Nanobody substitutions against a DUF3781 protein

The target is a DUF3781 domain-containing protein from Lactobacillaceae.

Target sequence, possibly a single domain: MPANPELLASIKNQVCYTDLVYQRVNKKLKVDFSRSEIEKLVQDILSDDQTTVEKQGKNYYVSGLAYSTRLTINSFNFRLIAADRL

Starting nanobody, numbered sequentially along the chain: EVQLVESGGGLVKPGGSLRLSCAASGRTGFLFAMAWFRQAPGKEREFVSAIEYGGKTYYADSVKGRFTISRDNAKNSLYLQMNSLRAEDTAVYYCAATRSIVWSDSESSFPYWGQGTLVTVSS

Backbone model:
């Protein structure tokens, strides 16, 4: 499992959100979270010791196994693209 | 990591009430579901009730209408108000939690557990 705590810390500090991604996260995860709750979830996933990251193409794929959630984050501008159920 | 500590157990007469609390501490983070389980002497641990971060609640049939689960997300605390207590409610009550948005009423869904608090319902 590729573990990279320095990369995860970097992503944690830079991740950002477009207005439309919040609706997409709620839809994909089948939850009904506020914007601040989504941002907390993302921060907590990126901080968790069991979380791994893999760069594939232009994206980071962050696997938050403890949360049953995968994040897709653009590696150039750090925008959250998607959150998916694992 | 996450530590769960239950409190509020004790001795109560049938028909009485008791309120259990569970405090989460340590690296709590996002706890999507929190639950109560109980284990009576000589029996397997069974699901009692659960509550999701967003407030959705679940109850075992044997406690519906008598027990009320609640949580305080700011404090990462879980509560169980137990009313109309019966002898068969006598058990050690355990607090459990998971970060996962995928969970069920099985104890295997919950990686974090407290040490338990004893509730005795006796005349």
């Amino acid at each position: 499992m590729p573990a990279n705590p320095e990369l995860l810390a970097s992503i944690k500090n830079q991740v950002c959100y477009t207005d439309l991604v919040y609706q997409r996260v709620n839809k994909k995860l089948k939850v009904d979270f506020s914007r601040s709750e989504i941002e907390k979830l993302v921060q907590d996933i990126l901080s968790d010791d069991q979380t791994t990251v893999e760069k594939q193409g232009k994206n980071y794929y962050v696997s938050g196994l403890a949360y049953s959630t995968r994040l897709t984050i653009n590696s150039f501008n750090f925008r959250l693209i998607a959150a998916d159920r694992l | 990591e996450v530590q769960l500590v239950e409190s509020g157990g004790g001795l109560v007469k049938p028909g009485g009430s008791l309120r259990l609390s569970c405090a989460a501490s340590g690296r709590t983070g996002f706890l999507f579901a929190m639950a109560w389980f109980r284990q009576a002497p000589g029996k397997e641990r069974e699901f009692v009730s659960a509550i999701e971060y967003g407030g959705k609640t679940y109850y075992a049939d044997s406690v519906k209408g008598r027990f009320t689960i609640s949580r305080d997300n700011a404090k990462n605390s879980l509560y169980l108000q137990m009313n109309s207590l019966r002898a068969e409610d006598t058990a050690v009550y355990y607090c459990a939690a998971t970060r996962s948005i995928v969970w069920s009423d099985s104890e295997s869904s919950f990686p974090y557990w407290g040490q338990g608090t004893l509730v005795t319902v006796s005349s």

All structures here are computed rather than measured, as is each judgment that a substitution strengthens, weakens or maintains binding.

Q: What does R99Q, in the nanobody's CDR3, do to the starting design?

A: Predicted binding is about the same, so the starting design remains the parent sequence. Arginine forms a salt bridge with target D48, rests against A66 and Y67, and hydrogen-bonds to Y67. Glutamine keeps only the Y67 packing, suggesting that arginine's other contacts bring little net benefit.

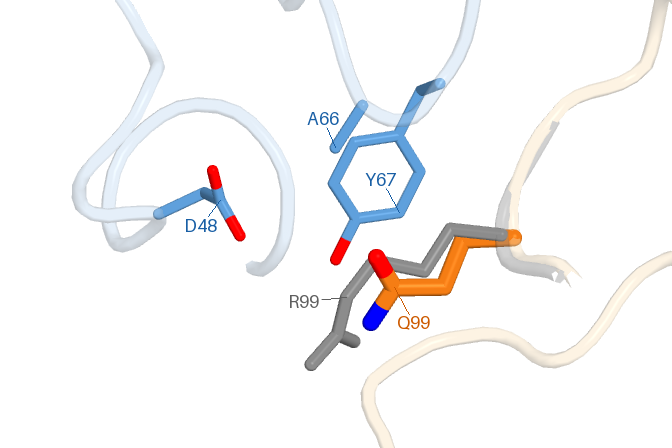
R99Q is shown with target D48, A66 and Y67, with the old side chain gray, the new one orange and target residues blue. These views use one predicted model apiece and draw its polar contacts as dashes; some don't hold up in repeat predictions, and the text doesn't count them.

Q: How does the neighbouring CDR3 substitution S100F fare?

A: It is predicted to diminish binding. Serine makes a backbone-to-backbone hydrogen bond with target A66 and also bonds to S68, whereas phenylalanine only packs against them. Binder R27 gains a salt bridge to target D48, and binder I101 and V102 gain backbone hydrogen bonds to target S68. However, binder R99 and I101 lose their packing against target A66 and L29, respectively. The ring may force the loop into a less suitable fit.

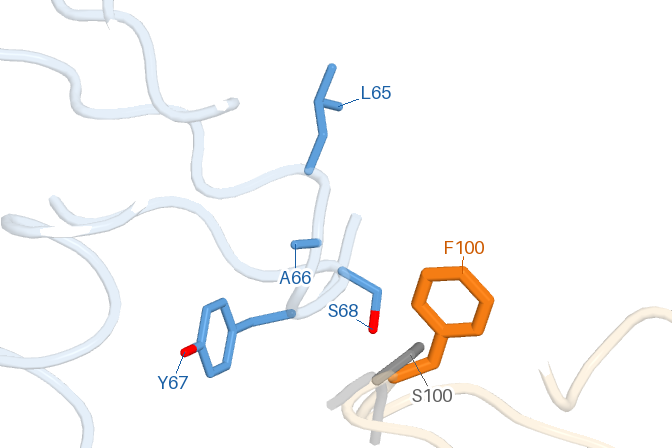
S100F is shown with target L65, A66, Y67 and S68.

Q: What about V102Q, further along CDR3?

A: Predicted binding hardly changes, and valine stays. Both side chains lie against target S68. Glutamine also reaches target R85 and hydrogen-bonds to the L86 backbone, with no evident advantage.

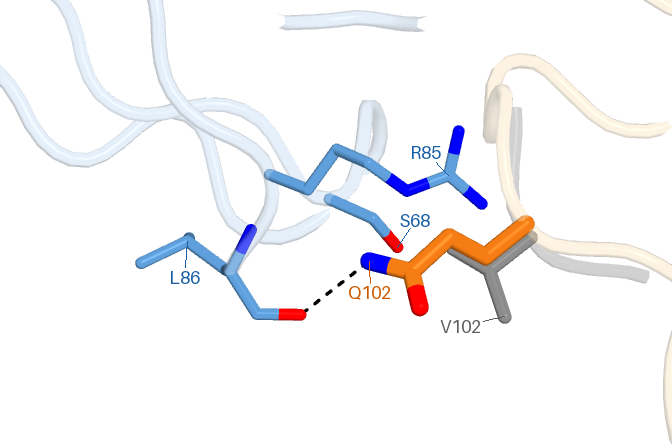
V102Q is shown with target S68, R85 and L86.

Q: What happens with F30N in CDR1?

A: This mutant is a poorer predicted binder. Phenylalanine nestles among target F33, K40, L41 and D44, with a backbone hydrogen bond to D44. Asparagine hydrogen-bonds to D44 but packs only against L41, probably covering too little of this partly hydrophobic patch.

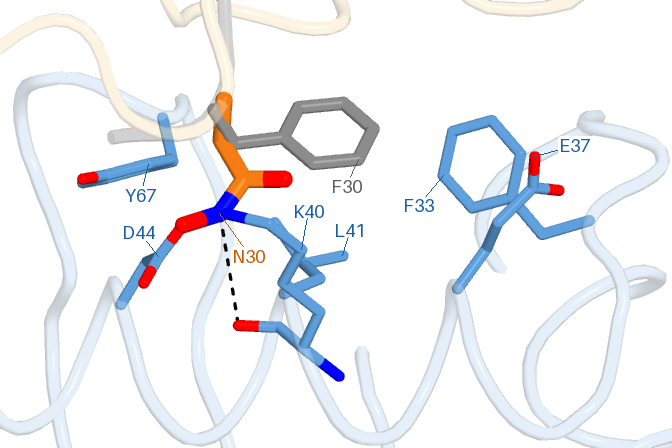
F30N is shown with target F33, E37, K40, L41, D44 and Y67.

Q: How does I101D in CDR3 compare with the parent sequence?

A: Predicted binding is far weaker. Isoleucine makes a hydrophobic contact with target L29, while the mutant cannot be placed reliably on the target. Its contacts are therefore unknown, but burying a charge beside leucine would plausibly be costly.

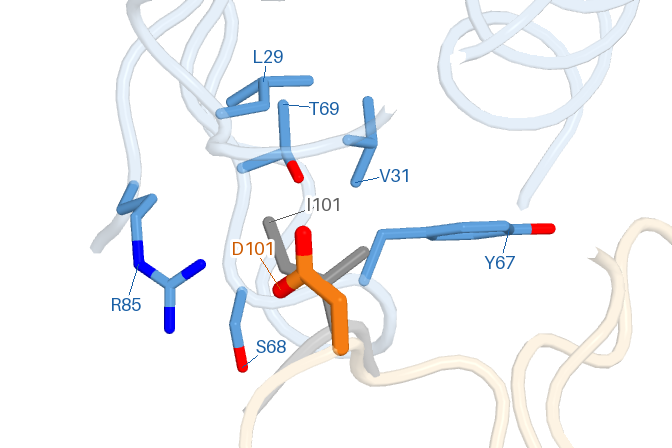
I101D is laid onto the parent's pose, with target L29, V31, Y67, S68, T69 and R85.

Q: What is the effect of F30R in CDR1?

A: It is predicted to diminish binding sharply. No dependable binding arrangement emerges, so the cause is uncertain. A flexible, charged side chain is probably a poor replacement for the ring against target F33 and L41, even with acidic D44 nearby.

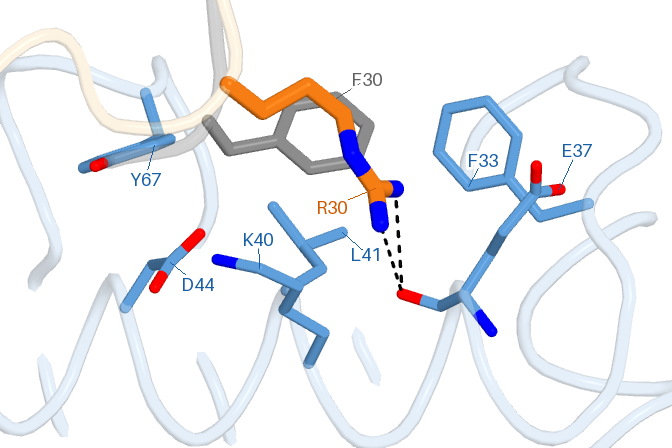
F30R is shown with target F33, E37, K40, L41, D44 and Y67.

Q: How does the CDR3 mutant R99Y do?

A: It roughly matches the parent sequence in predicted binding and is not adopted. Tyrosine leans on target Y67 but gives up the hydrogen bond to it, the A66 contact and the D48 salt bridge. As with glutamine, the Y67 packing seems enough to match arginine.

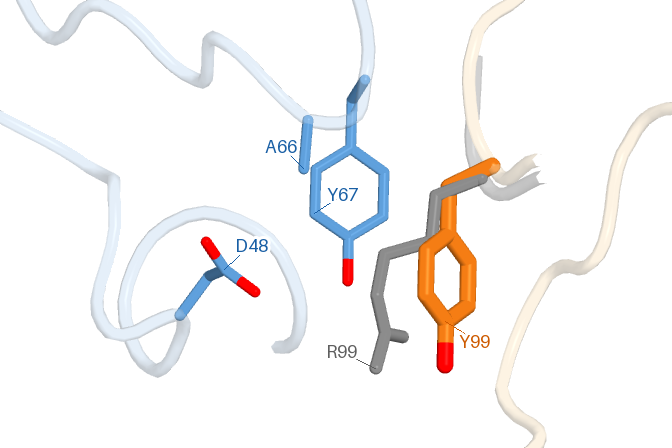
R99Y is shown with target D48, A66 and Y67.

Q: What follows from F30S in CDR1?

A: Predicted binding is weaker. Serine hydrogen-bonds to target D44 and touches D44 and Y67, while binder Y53 picks up target F33. These contacts apparently cannot replace the ring's packing against target F33, K40 and L41.

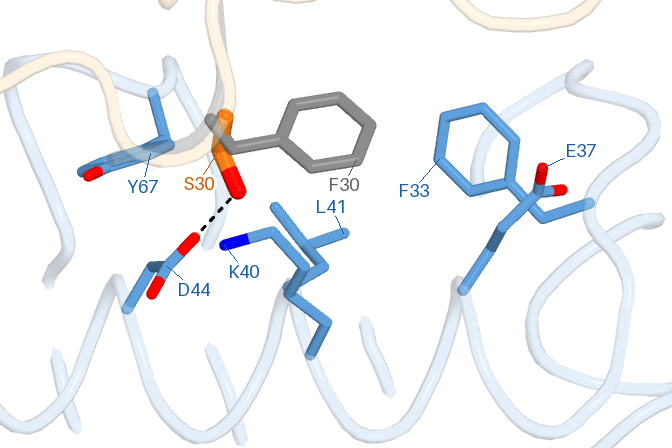
F30S is shown with target F33, E37, K40, L41, D44 and Y67.

Q: What does Y53G do in CDR2?

A: It gives a poorer predicted binder. Tyrosine rests against E37 on a target helix, and glycine has no side chain to do so. Glycine may also loosen the loop, but the mutant's position on the target is too uncertain to tell.

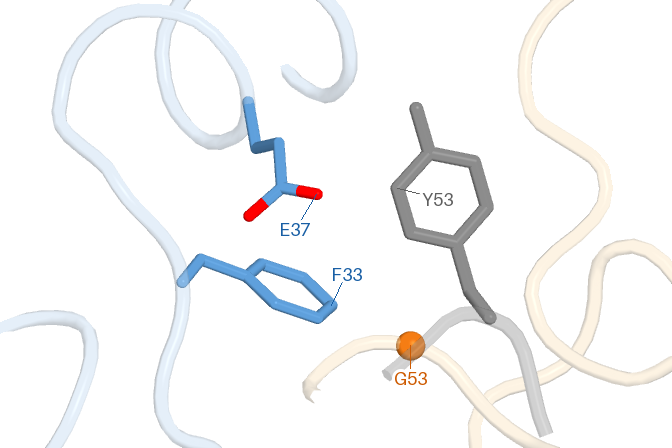
Y53G is shown with target F33 and E37.

Q: How does S100D in CDR3 turn out?

A: It is predicted to diminish binding. Aspartate keeps serine's hydrogen bonds to target A66 and S68, so the contacts do not explain the result. Partly shielding its charge from water is one possible cost.

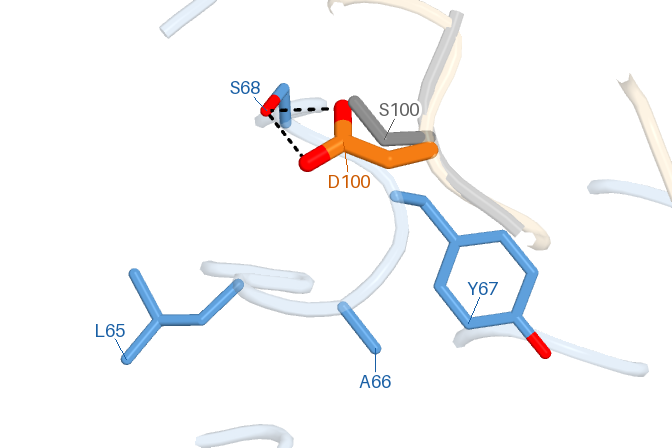
S100D is shown with target L65, A66, Y67 and S68.

Q: What about F30W in CDR1?

A: Predicted binding is essentially unchanged, and phenylalanine is retained. Tryptophan preserves the packing against target F33, L41 and D44 and the backbone hydrogen bond, trading K40 for E37 and Y67. Given the asparagine, serine and arginine results, this patch appears to prefer an aromatic ring.

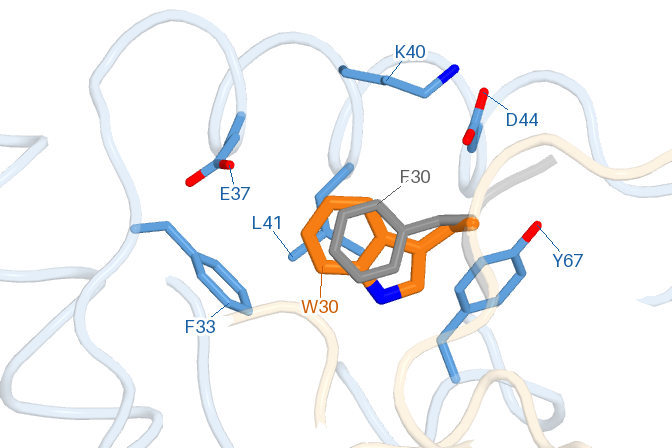
F30W is shown with target F33, E37, K40, L41, D44 and Y67.

Q: How does R99K in CDR3 fare?

A: It is predicted to boost binding, and this mutant becomes the parent sequence. Lysine keeps the salt bridge to target D48 and the packing against A66 and Y67, without the Y67 hydrogen bond. Binder F30 now reaches target Y67 too. Lysine's smaller charged tip may let those rings meet while preserving the charge pairing that glutamine and tyrosine lack.

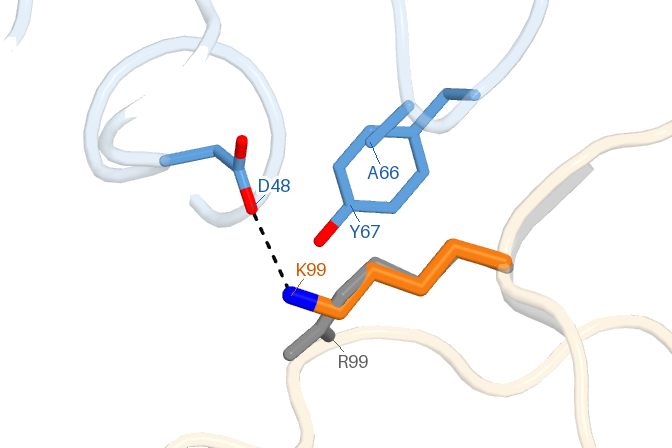
R99K is shown with target D48, A66 and Y67.

Q: With K99 in place, what does I101T in CDR3 do?

A: Predicted binding is weaker. In this parent sequence, isoleucine packs against target L29 and R85, and its backbone hydrogen-bonds to that of Y67. Threonine only grazes target L29, V31, Y67 and R85. Binder F30 loses target Y67, binder S100 loses its backbone bond to target A66, and binder V102 shifts from target S68 to R85. Isoleucine's hydrophobic bulk probably helps seat the loop.

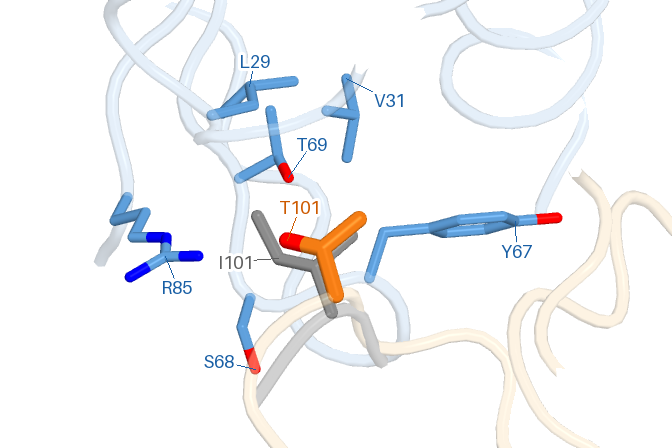
I101T is shown with target L29, V31, Y67, S68, T69 and R85.

Q: What happens with S100P in CDR3?

A: The mutant is a much poorer predicted binder. Proline touches target Y67 and S68 but has neither a backbone NH nor a hydroxyl, and serine's bonds to target A66 and S68 disappear. Binder I101 gains target V31 but loses its backbone bond with Y67, and binder V102 moves from target S68 to R85. Disrupted backbone pairing is a likely cause.

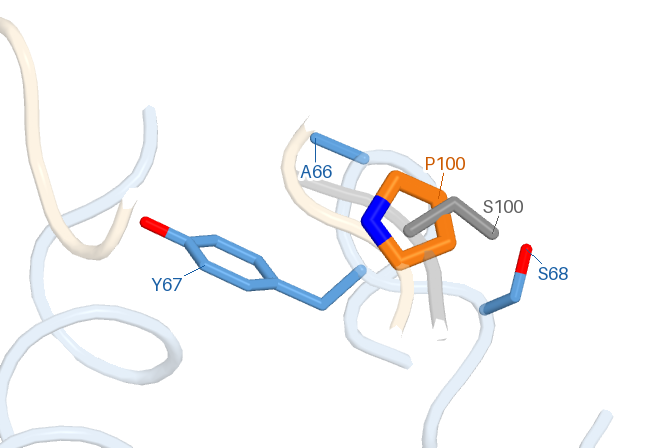
S100P is shown with target A66, Y67 and S68.

Q: And S100I, at the same position?

A: Predicted binding is far weaker. Isoleucine lacks serine's hydroxyl, and its branched side chain may crowd the close approach to target A66 and S68. This is tentative, since the mutant yields no trustworthy model of the complex.

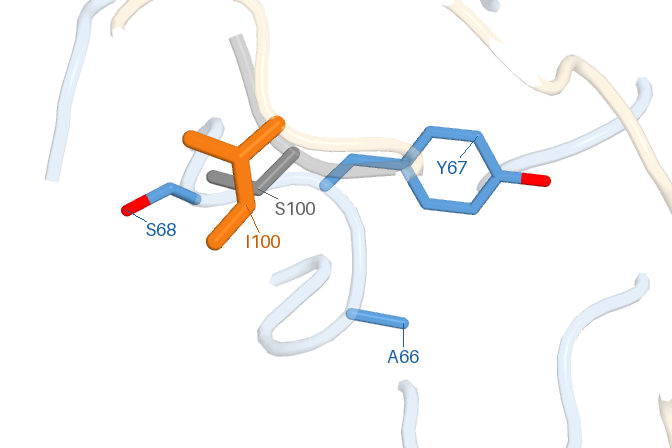
S100I is shown with target A66, Y67 and S68.

Q: What is the effect of F32M in CDR1?

A: The mutant is a better predicted binder, and the substitution is kept. Phenylalanine contacts target V31 and F33 in the parent sequence, whereas methionine contacts F33 and L41. Binder I101 also gains packing against target S68. A flexible hydrophobic chain may follow this surface more closely than a rigid ring.

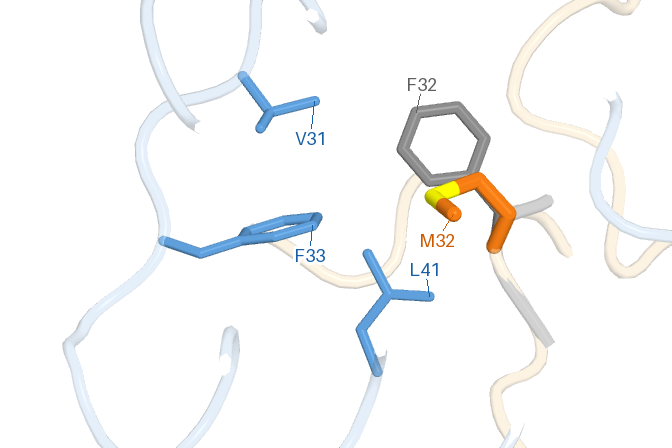
F32M is shown with target V31, F33 and L41.

Q: Which design is best overall?

A: The nanobody carrying F32M and R99K has far stronger predicted binding than the starting design, and its interface is modelled with confidence.

Final sequence: EVQLVESGGGLVKPGGSLRLSCAASGRTGFLMAMAWFRQAPGKEREFVSAIEYGGKTYYADSVKGRFTISRDNAKNSLYLQMNSLRAEDTAVYYCAATKSIVWSDSESSFPYWGQGTLVTVSS

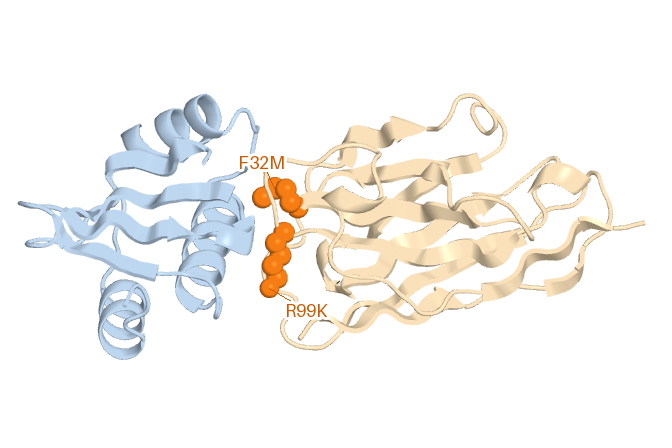
The final complex is shown with the target pale blue, the binder pale orange and the F32M and R99K side chains as orange spheres.

Q: What does this target want from a binder?

A: The predictions favor hydrophobic cover over target F33 and L41, supplied by an aromatic residue at binder position 30 and methionine at 32. They also favor keeping binder Y53, which lies against target F33 and E37 in the final design.

In CDR3, they favor lysine at 99 to pair with target D48, small neutral serine at 100 and hydrophobic isoleucine at 101. The backbones of binder S100 and I101 hydrogen-bond to those of target A66 and Y67. Binder position 102 accepts valine or glutamine.

They argue against small polar residues or arginine at binder position 30, glycine at 53, bulky residues, aspartate or proline at 100, and polar or acidic residues at 101.